Mutations in a minibinder designed against the GAT domain of Target of Myb protein 1

The target was the GAT domain of Target of Myb protein 1 from Dictyostelium discoideum.

Target sequence: SSSQPIKNQEISSIKGSTSVFNEMISFLNVEDEDPQENDLIKELFETCKQSQIRVKEMIESGSTNERDLNVLLKLNDEINNALNDHEACIK

Starting binder sequence: NERERAKAALRRLQPLLQDYQDHQRDVEDGPNAESPEGQEILDLVAFLIEAAHILIEKAEERIPEAIRAERAQ

Predicted starting complex, target first:
């Protein structure tokens, strides 16, 4: 937002964690690899979950303007999609 | 096939790695680098840079060795 550049940098970082996780899923969700044996997969999954917790906290704070709120809601949806895609590949 | 998925991953990951490195620089050079919030951002970005490097290495390992060997000859 116009008054909180640190929030914008935080949102950009969270978008990054989602993007890396999505690339990992697109690459490692082939049948010939077990994602549970990859420590990186576990770390990225946990990082993505922590990023979602932070996004939900920012949404719940109520101090966010409408434009930033829309960005956060979209980001939360993107994180949910990534986590759901990962679960679908495992199950 | 696995080779094509690895090539696609490289094409996507390399720009992402550059974006993360640029973002890291922006935060380090910015006014919030020393704040607790800025430090948490830098920790996350450093991890994303390392993760992207590892994924790039894993993708390169899946490109068949025959391609590298035949191009060298």
């Amino acid at each position: 937002s116009s008054s909180q550049p640190i929030k914008n940098q935080e949102i950009s970082s969270i978008k990054g964690s989602t993007s890396v996780f999505n690339e990992m899923i697109s690459f490692l969700n082939v049948e010939d690899e077990d994602p549970q044996e990859n420590d990186l997969i576990k770390e990225l999954f946990e990082t993505c979950k922590q990023s979602q917790i932070r996004v939900k906290e920012m949404i719940e704070s109520g101090s966010t303007n409408e434009r930033d709120l829309n960005v956060l809601l979209k980001l939360n949806d993107e994180i949910n999609n990534a986590l759901n895609d990962h679960e679908a590949c495992i199950k | 096939n696995e080779r094509e998925r690895a090539k696609a991953a490289l094409r996507r990951l390399q720009p992402l790695l550059q974006d993360y490195q640029d973002h890291q620089r922006d935060v380090e050079d910015g006014p919030n680098a020393e704040s607790p919030e800025g430090q948490e951002i830098l920790d996350l970005v450093a991890f994303l840079i390392e993760a992207a490097h590892i994924l790039i290495e894993k993708a390169e390992e899946r490109i068949p060795e025959a391609i590298r060997a035949e191009r060298a000859q």

All structures and binding effects described here were computed, and experiments might show something different.

Trial 1 made H23N in the binder's first helix, and predicted affinity was essentially unchanged. H23 had rested against target Q9 and S12, with hydrogen bonds to S13 and the backbone of Q9. The smaller asparagine kept only the backbone bond, which suggested that the other contacts of the ring added little. The starting design remained the incumbent, the best design so far and the basis for the next trial.

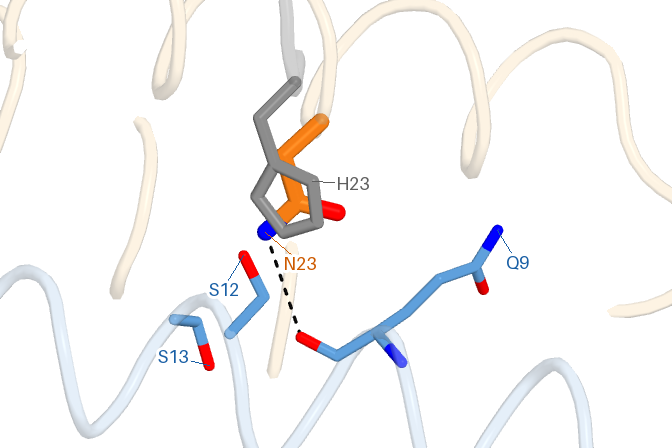
H23N near target Q9, S12 and S13, with the old side chain in gray, the new one in orange and target residues in blue. These views use one predicted model apiece and draw its polar contacts as dashes; a bond that most other predictions lack is treated as absent in the text.

In trial 2, L13Y, also in the first helix, scored about level with the incumbent and was not kept. Tyrosine lay against target E23, as leucine had. Nearby, binder A9, R12 and L16 lost their respective contacts with target F27, E23 and S19, while binder K58 reached target M24 and binder R62 reached target E31. The larger ring appeared to redistribute contacts without a net benefit.

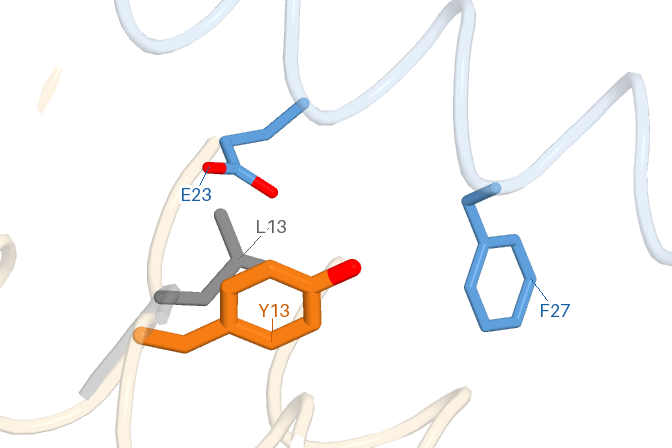
L13Y beside target E23 and F27.

Trial 3 placed F47R in the second helix, and the design was predicted to bind more weakly. The phenyl ring had covered target E43, L44 and T47, whereas arginine gave up this packing for a hydrogen bond to target Q50. A polar bond from a flexible side chain probably could not replace the burial of nonpolar surface around target L44. F47 was retained.

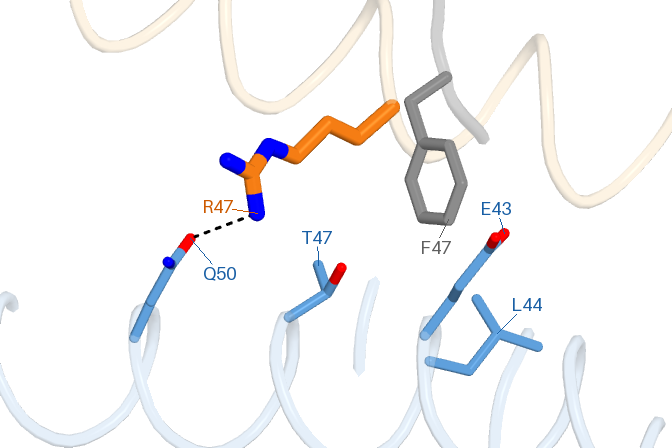
F47R with target E43, L44, T47 and Q50.

Trial 4 introduced N32F in the loop between the binder's helices, and predicted affinity was higher. Asparagine had touched target I6, while phenylalanine reached both P5 and I6. These nonpolar residues suit an aromatic ring, and covering them plausibly accounted for the gain, even though binder L48 lost contact with target V20. This design became the incumbent.

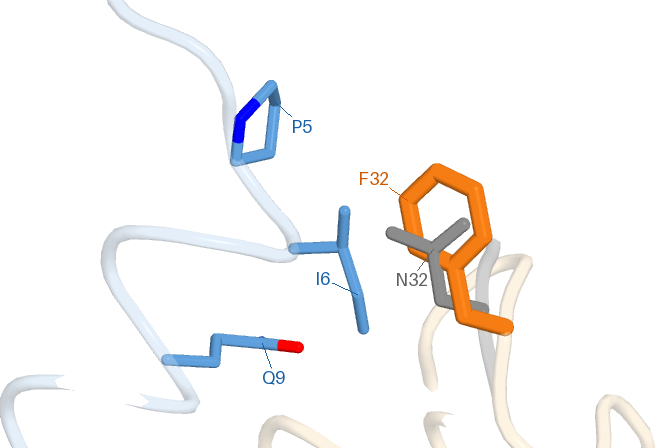
N32F near target P5, I6 and Q9.

Trial 5 combined F32N, E37L and A59T and scored far below the incumbent. Binder F32 had contacted target P5 and I6, binder E37 had also met I6, and A59, late in the second helix, had sat against target F27. The variant could not be placed reliably on the target, so it offered no new contacts to interpret. A branched threonine might have crowded F27, but the loss could not be assigned to any one mutation. None was kept.

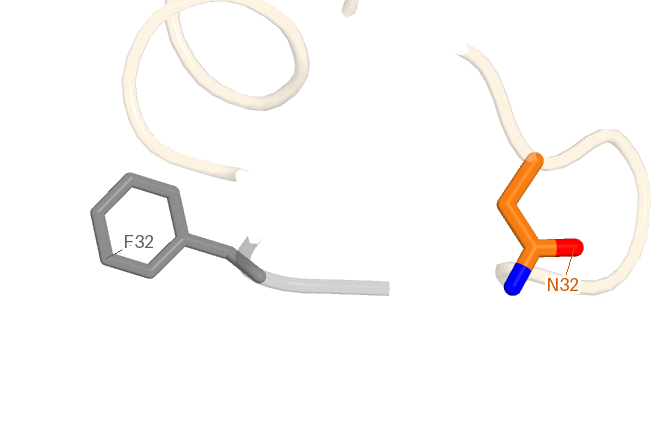
F32N with the old binder superimposed on the new pose, where no target residue is near enough to be drawn.

In trial 6, K58Y was predicted to destabilize the complex severely. In the incumbent, this second-helix lysine had lain along target F27 and E37, forming a salt bridge with D34 and a hydrogen bond to Q36. No dependable binding arrangement emerged for the mutant. Tyrosine removed the positive charge and put a broad, rigid ring in place of a slender chain, and this trial alone could not separate the two effects. The incumbent stood.

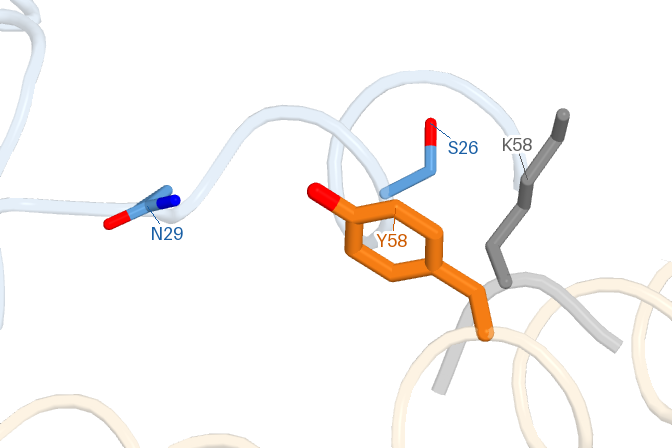
K58Y with the old binder superimposed on the new pose, alongside target S26 and N29.

Trial 7 made D26T, V45H and I54T together, and predicted affinity was much lower. Binder D26 and V45 had only grazed target Q9 and S13, respectively, whereas I54 had packed against target Q36 and L40. The position of the mutated binder was uncertain. Less nonpolar cover for L40 and a poorly accommodated histidine were both possible causes, and the set was discarded.

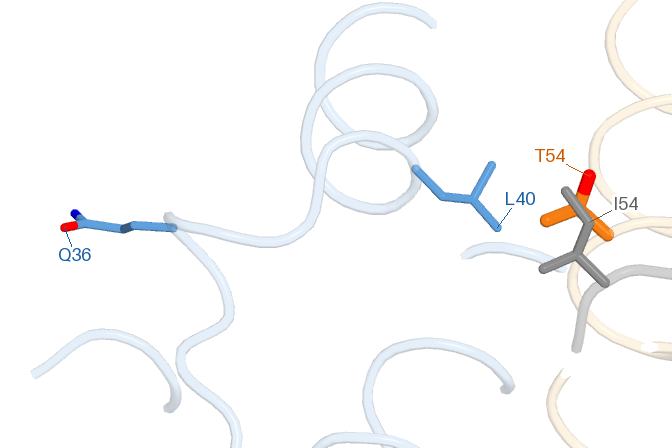
I54T next to target Q36 and L40.

With L44Q, A51W and R62N, the design in trial 8 was predicted to bind far more weakly and was not kept. Binder L44 had touched target S13, and R62 had rested on target F27 while pairing with target E37. Binder A51 had sat just within reach of target V20, L40 and L44. Tryptophan may have been too large for that space, but without a trustworthy model of the complex, the other two mutations remained possible causes.

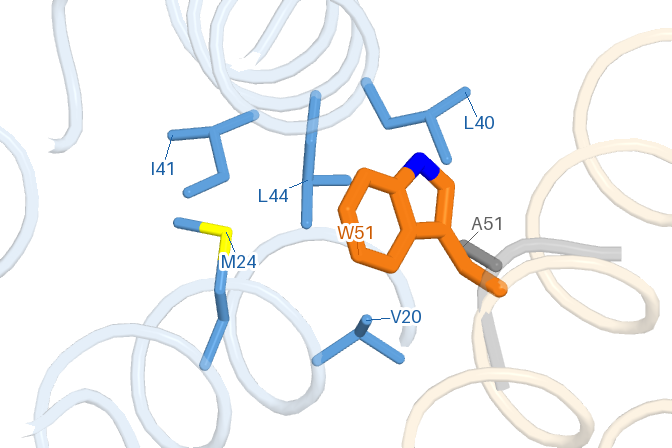
A51W among target V20, M24, L40, I41 and L44.

Trial 9 comprised D26Q, L48S and A59D and scored far below the incumbent, which was retained. Binder D26 had been marginal to the interface, but L48 had fitted against target G16 and S17, and A59 against target F27. The variant had no well-defined placement. Serine could have left a gap over the glycine, and aspartate could have put a charge against the aromatic ring, although neither effect was tested alone.

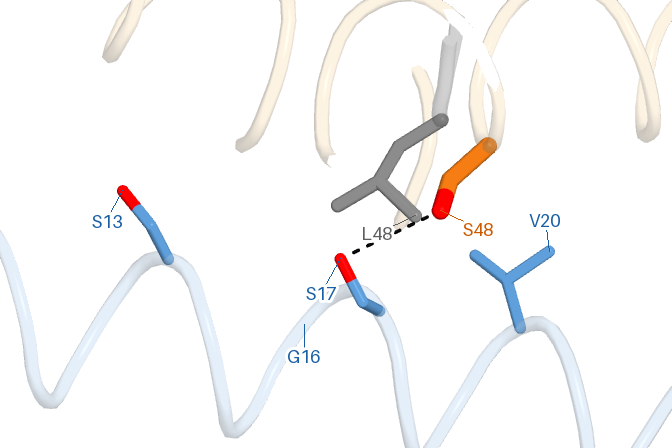
L48S facing target S13, G16, S17 and V20.

Trial 10 brought together Y20L, H23L and K58M, and predicted affinity was much higher. Y20 had pressed on target G16 and V20 and formed a hydrogen bond to the G16 backbone, whereas leucine only brushed these residues. L23 kept the packing against target Q9, S12 and S13 without the bond to the Q9 backbone. M58 touched only target E37, giving up the lysine's polar bonds. Meanwhile, binder L16 and L48 both gained contact with target V20. Removing the bulky tyrosine may have let these leucines close around the valine, though the three mutations were not separated. All three passed into the new incumbent.

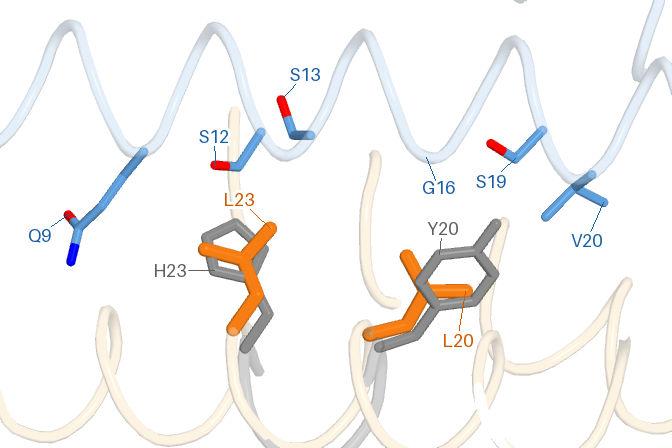
H23L and Y20L opposite target Q9, S12, S13, G16, S19 and V20.

In trial 11, L23N left predicted affinity about where it was. Asparagine traded the leucine's packing against target Q9, S12 and S13 for a hydrogen bond to the Q9 backbone, and binder F32 picked up contacts with target S3 and P5. Together with trial 1, this suggested that position 23 accepted either polar or nonpolar contact, and that H23L was unlikely to explain the preceding gain by itself. L23 stayed.

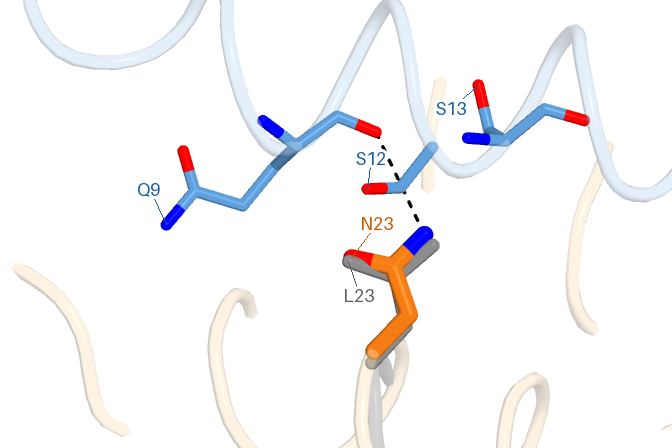
L23N beside target Q9, S12 and S13.

Trial 12, the reversion M58K, scored on a par with the incumbent and was not adopted. Lysine kept the contact with target E37, added packing against F27 and Q36, and restored the salt bridge to D34 and the hydrogen bond to Q36. Such bonds may barely repay the cost of removing water from charged and polar groups. Because uncharged methionine served equally well, the loss with K58Y probably reflected shape more than charge. The result also left Y20L as the likeliest contributor in trial 10, although it was never tested alone.

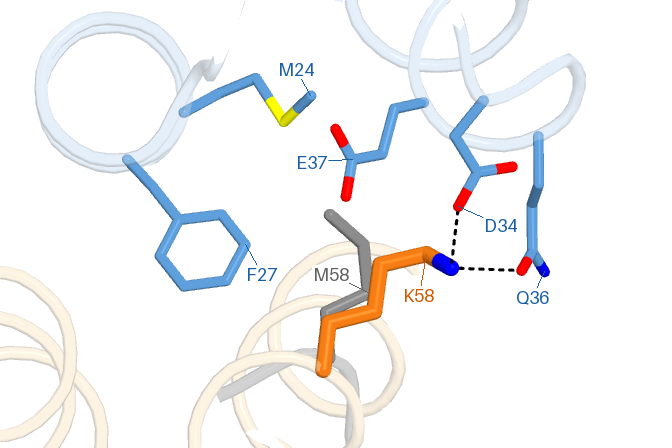
M58K with target M24, F27, D34, Q36 and E37.

Trial 13 combined F32N, M58K and P64A, and the design was predicted to bind slightly more tightly. N32 touched target I6, as F32 had, and K58 made the same contacts as in trial 12. Position 64 had no persistent contact with the target before or after. Alanine may have steadied the end of the second helix, since proline cannot donate a backbone hydrogen bond, but the contacts did not explain the gain. F32 had no longer been reaching target P5, which might be why the ring that helped in trial 4 was now dispensable. The triple mutant became the incumbent.

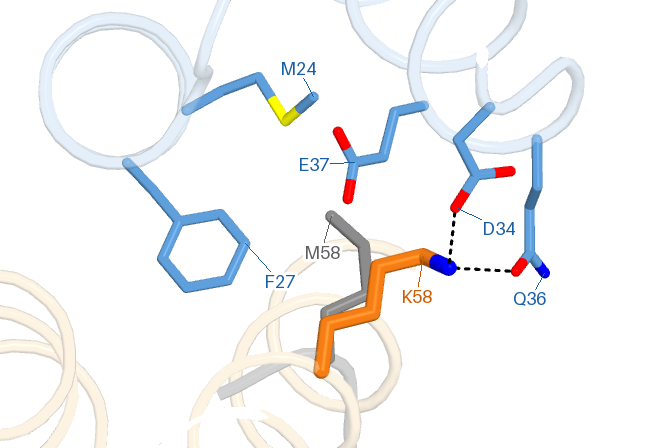
M58K, one of the mutations in trial 13, near target M24, F27, D34, Q36 and E37.

In trial 14, I54H was predicted neither to stabilize nor to destabilize the complex appreciably. Histidine lay against target L40, as isoleucine had. Elsewhere, binder K58 switched its salt bridge from target D34 to E31, binder A51 gained contact with target L44, and binder F47 and L55 lost target T47 and L40, respectively. Position 54 thus seemed to tolerate a more polar side chain that still reached L40. The incumbent was unchanged.

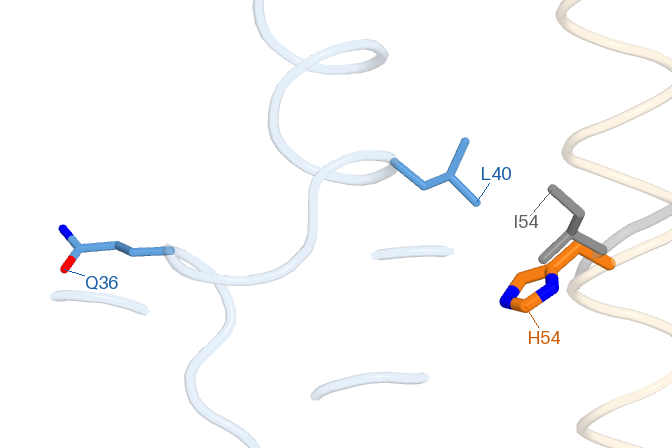
I54H next to target Q36 and L40.

Trial 15 made E28R, E37L and D43R, with little change in predicted affinity, and the set was not kept. Binder positions 28 and 43 had no lasting contact with the target as either acids or arginines, which probably explained the tolerance of charge reversal. L37 packed against target I6 and E10, where glutamate had only skimmed I6, but the design gained nothing overall. With F32N and E37L each tolerated in later backgrounds, A59T became the main suspect in trial 5, though this was not proven.

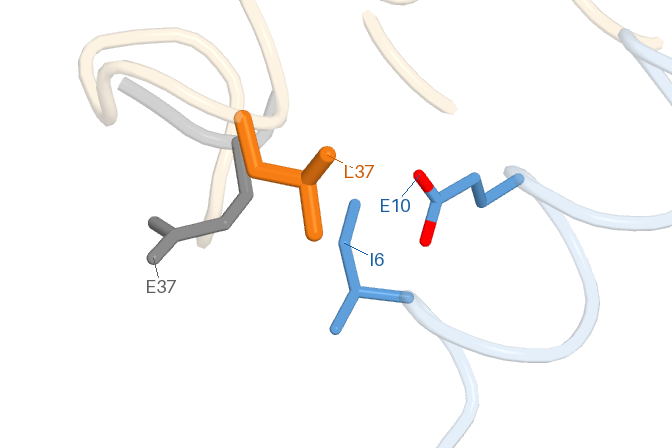
E37L beside target I6 and E10.

The best design overall was that of trial 13, which was predicted to bind far more tightly than the starting binder. It differed from the start by Y20L, H23L and P64A, as positions 32 and 58 had returned to their original residues.

Final binder sequence: NERERAKAALRRLQPLLQDLQDLQRDVEDGPNAESPEGQEILDLVAFLIEAAHILIEKAEERIAEAIRAERAQ

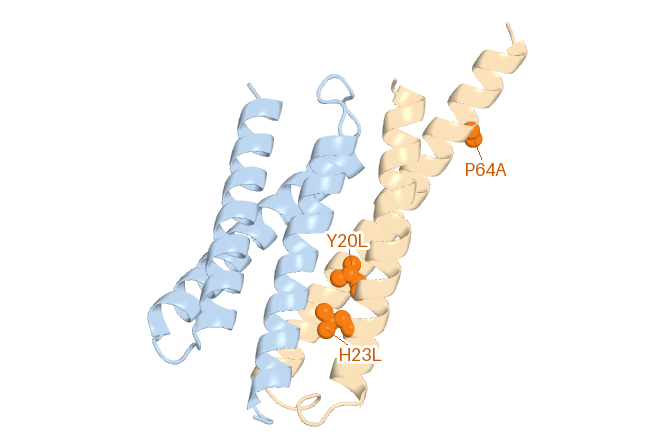
The final complex, with the target in pale blue, the binder in pale orange and side chains that differ from the start as orange spheres.

Taken together, the predictions favored a mostly nonpolar face, built from both binder helices, that fitted closely against the target's helices. In the confidently modelled final interface, binder L16 and L48 met at target V20, with L48 also covering G16 and S17. Binder F47, A51, I54 and L55 surrounded target L40, and binder L23, V27, I41 and L44 lined the target from I6 to S13. Charged residues flanked this face: binder R12 paired with target E23, while K58 and R62 lay against target F27 and paired with target D34 and E37, respectively.

The favored side chains were phenylalanine over arginine at binder position 47, a slender lysine or methionine over tyrosine at 58, and probably leucine over tyrosine at 20. Positions 13, 23 and 54 allowed some variation, and an aromatic residue at 32 helped in an early background but was not needed in the final one. The predictions disfavored combinations that enlarged A51 or A59 or put short polar residues at 48 or 54, although these mutations were seen only in groups. Additional hydrogen bonds and salt bridges did not in themselves raise predicted affinity, and close packing without excess bulk appeared to matter more.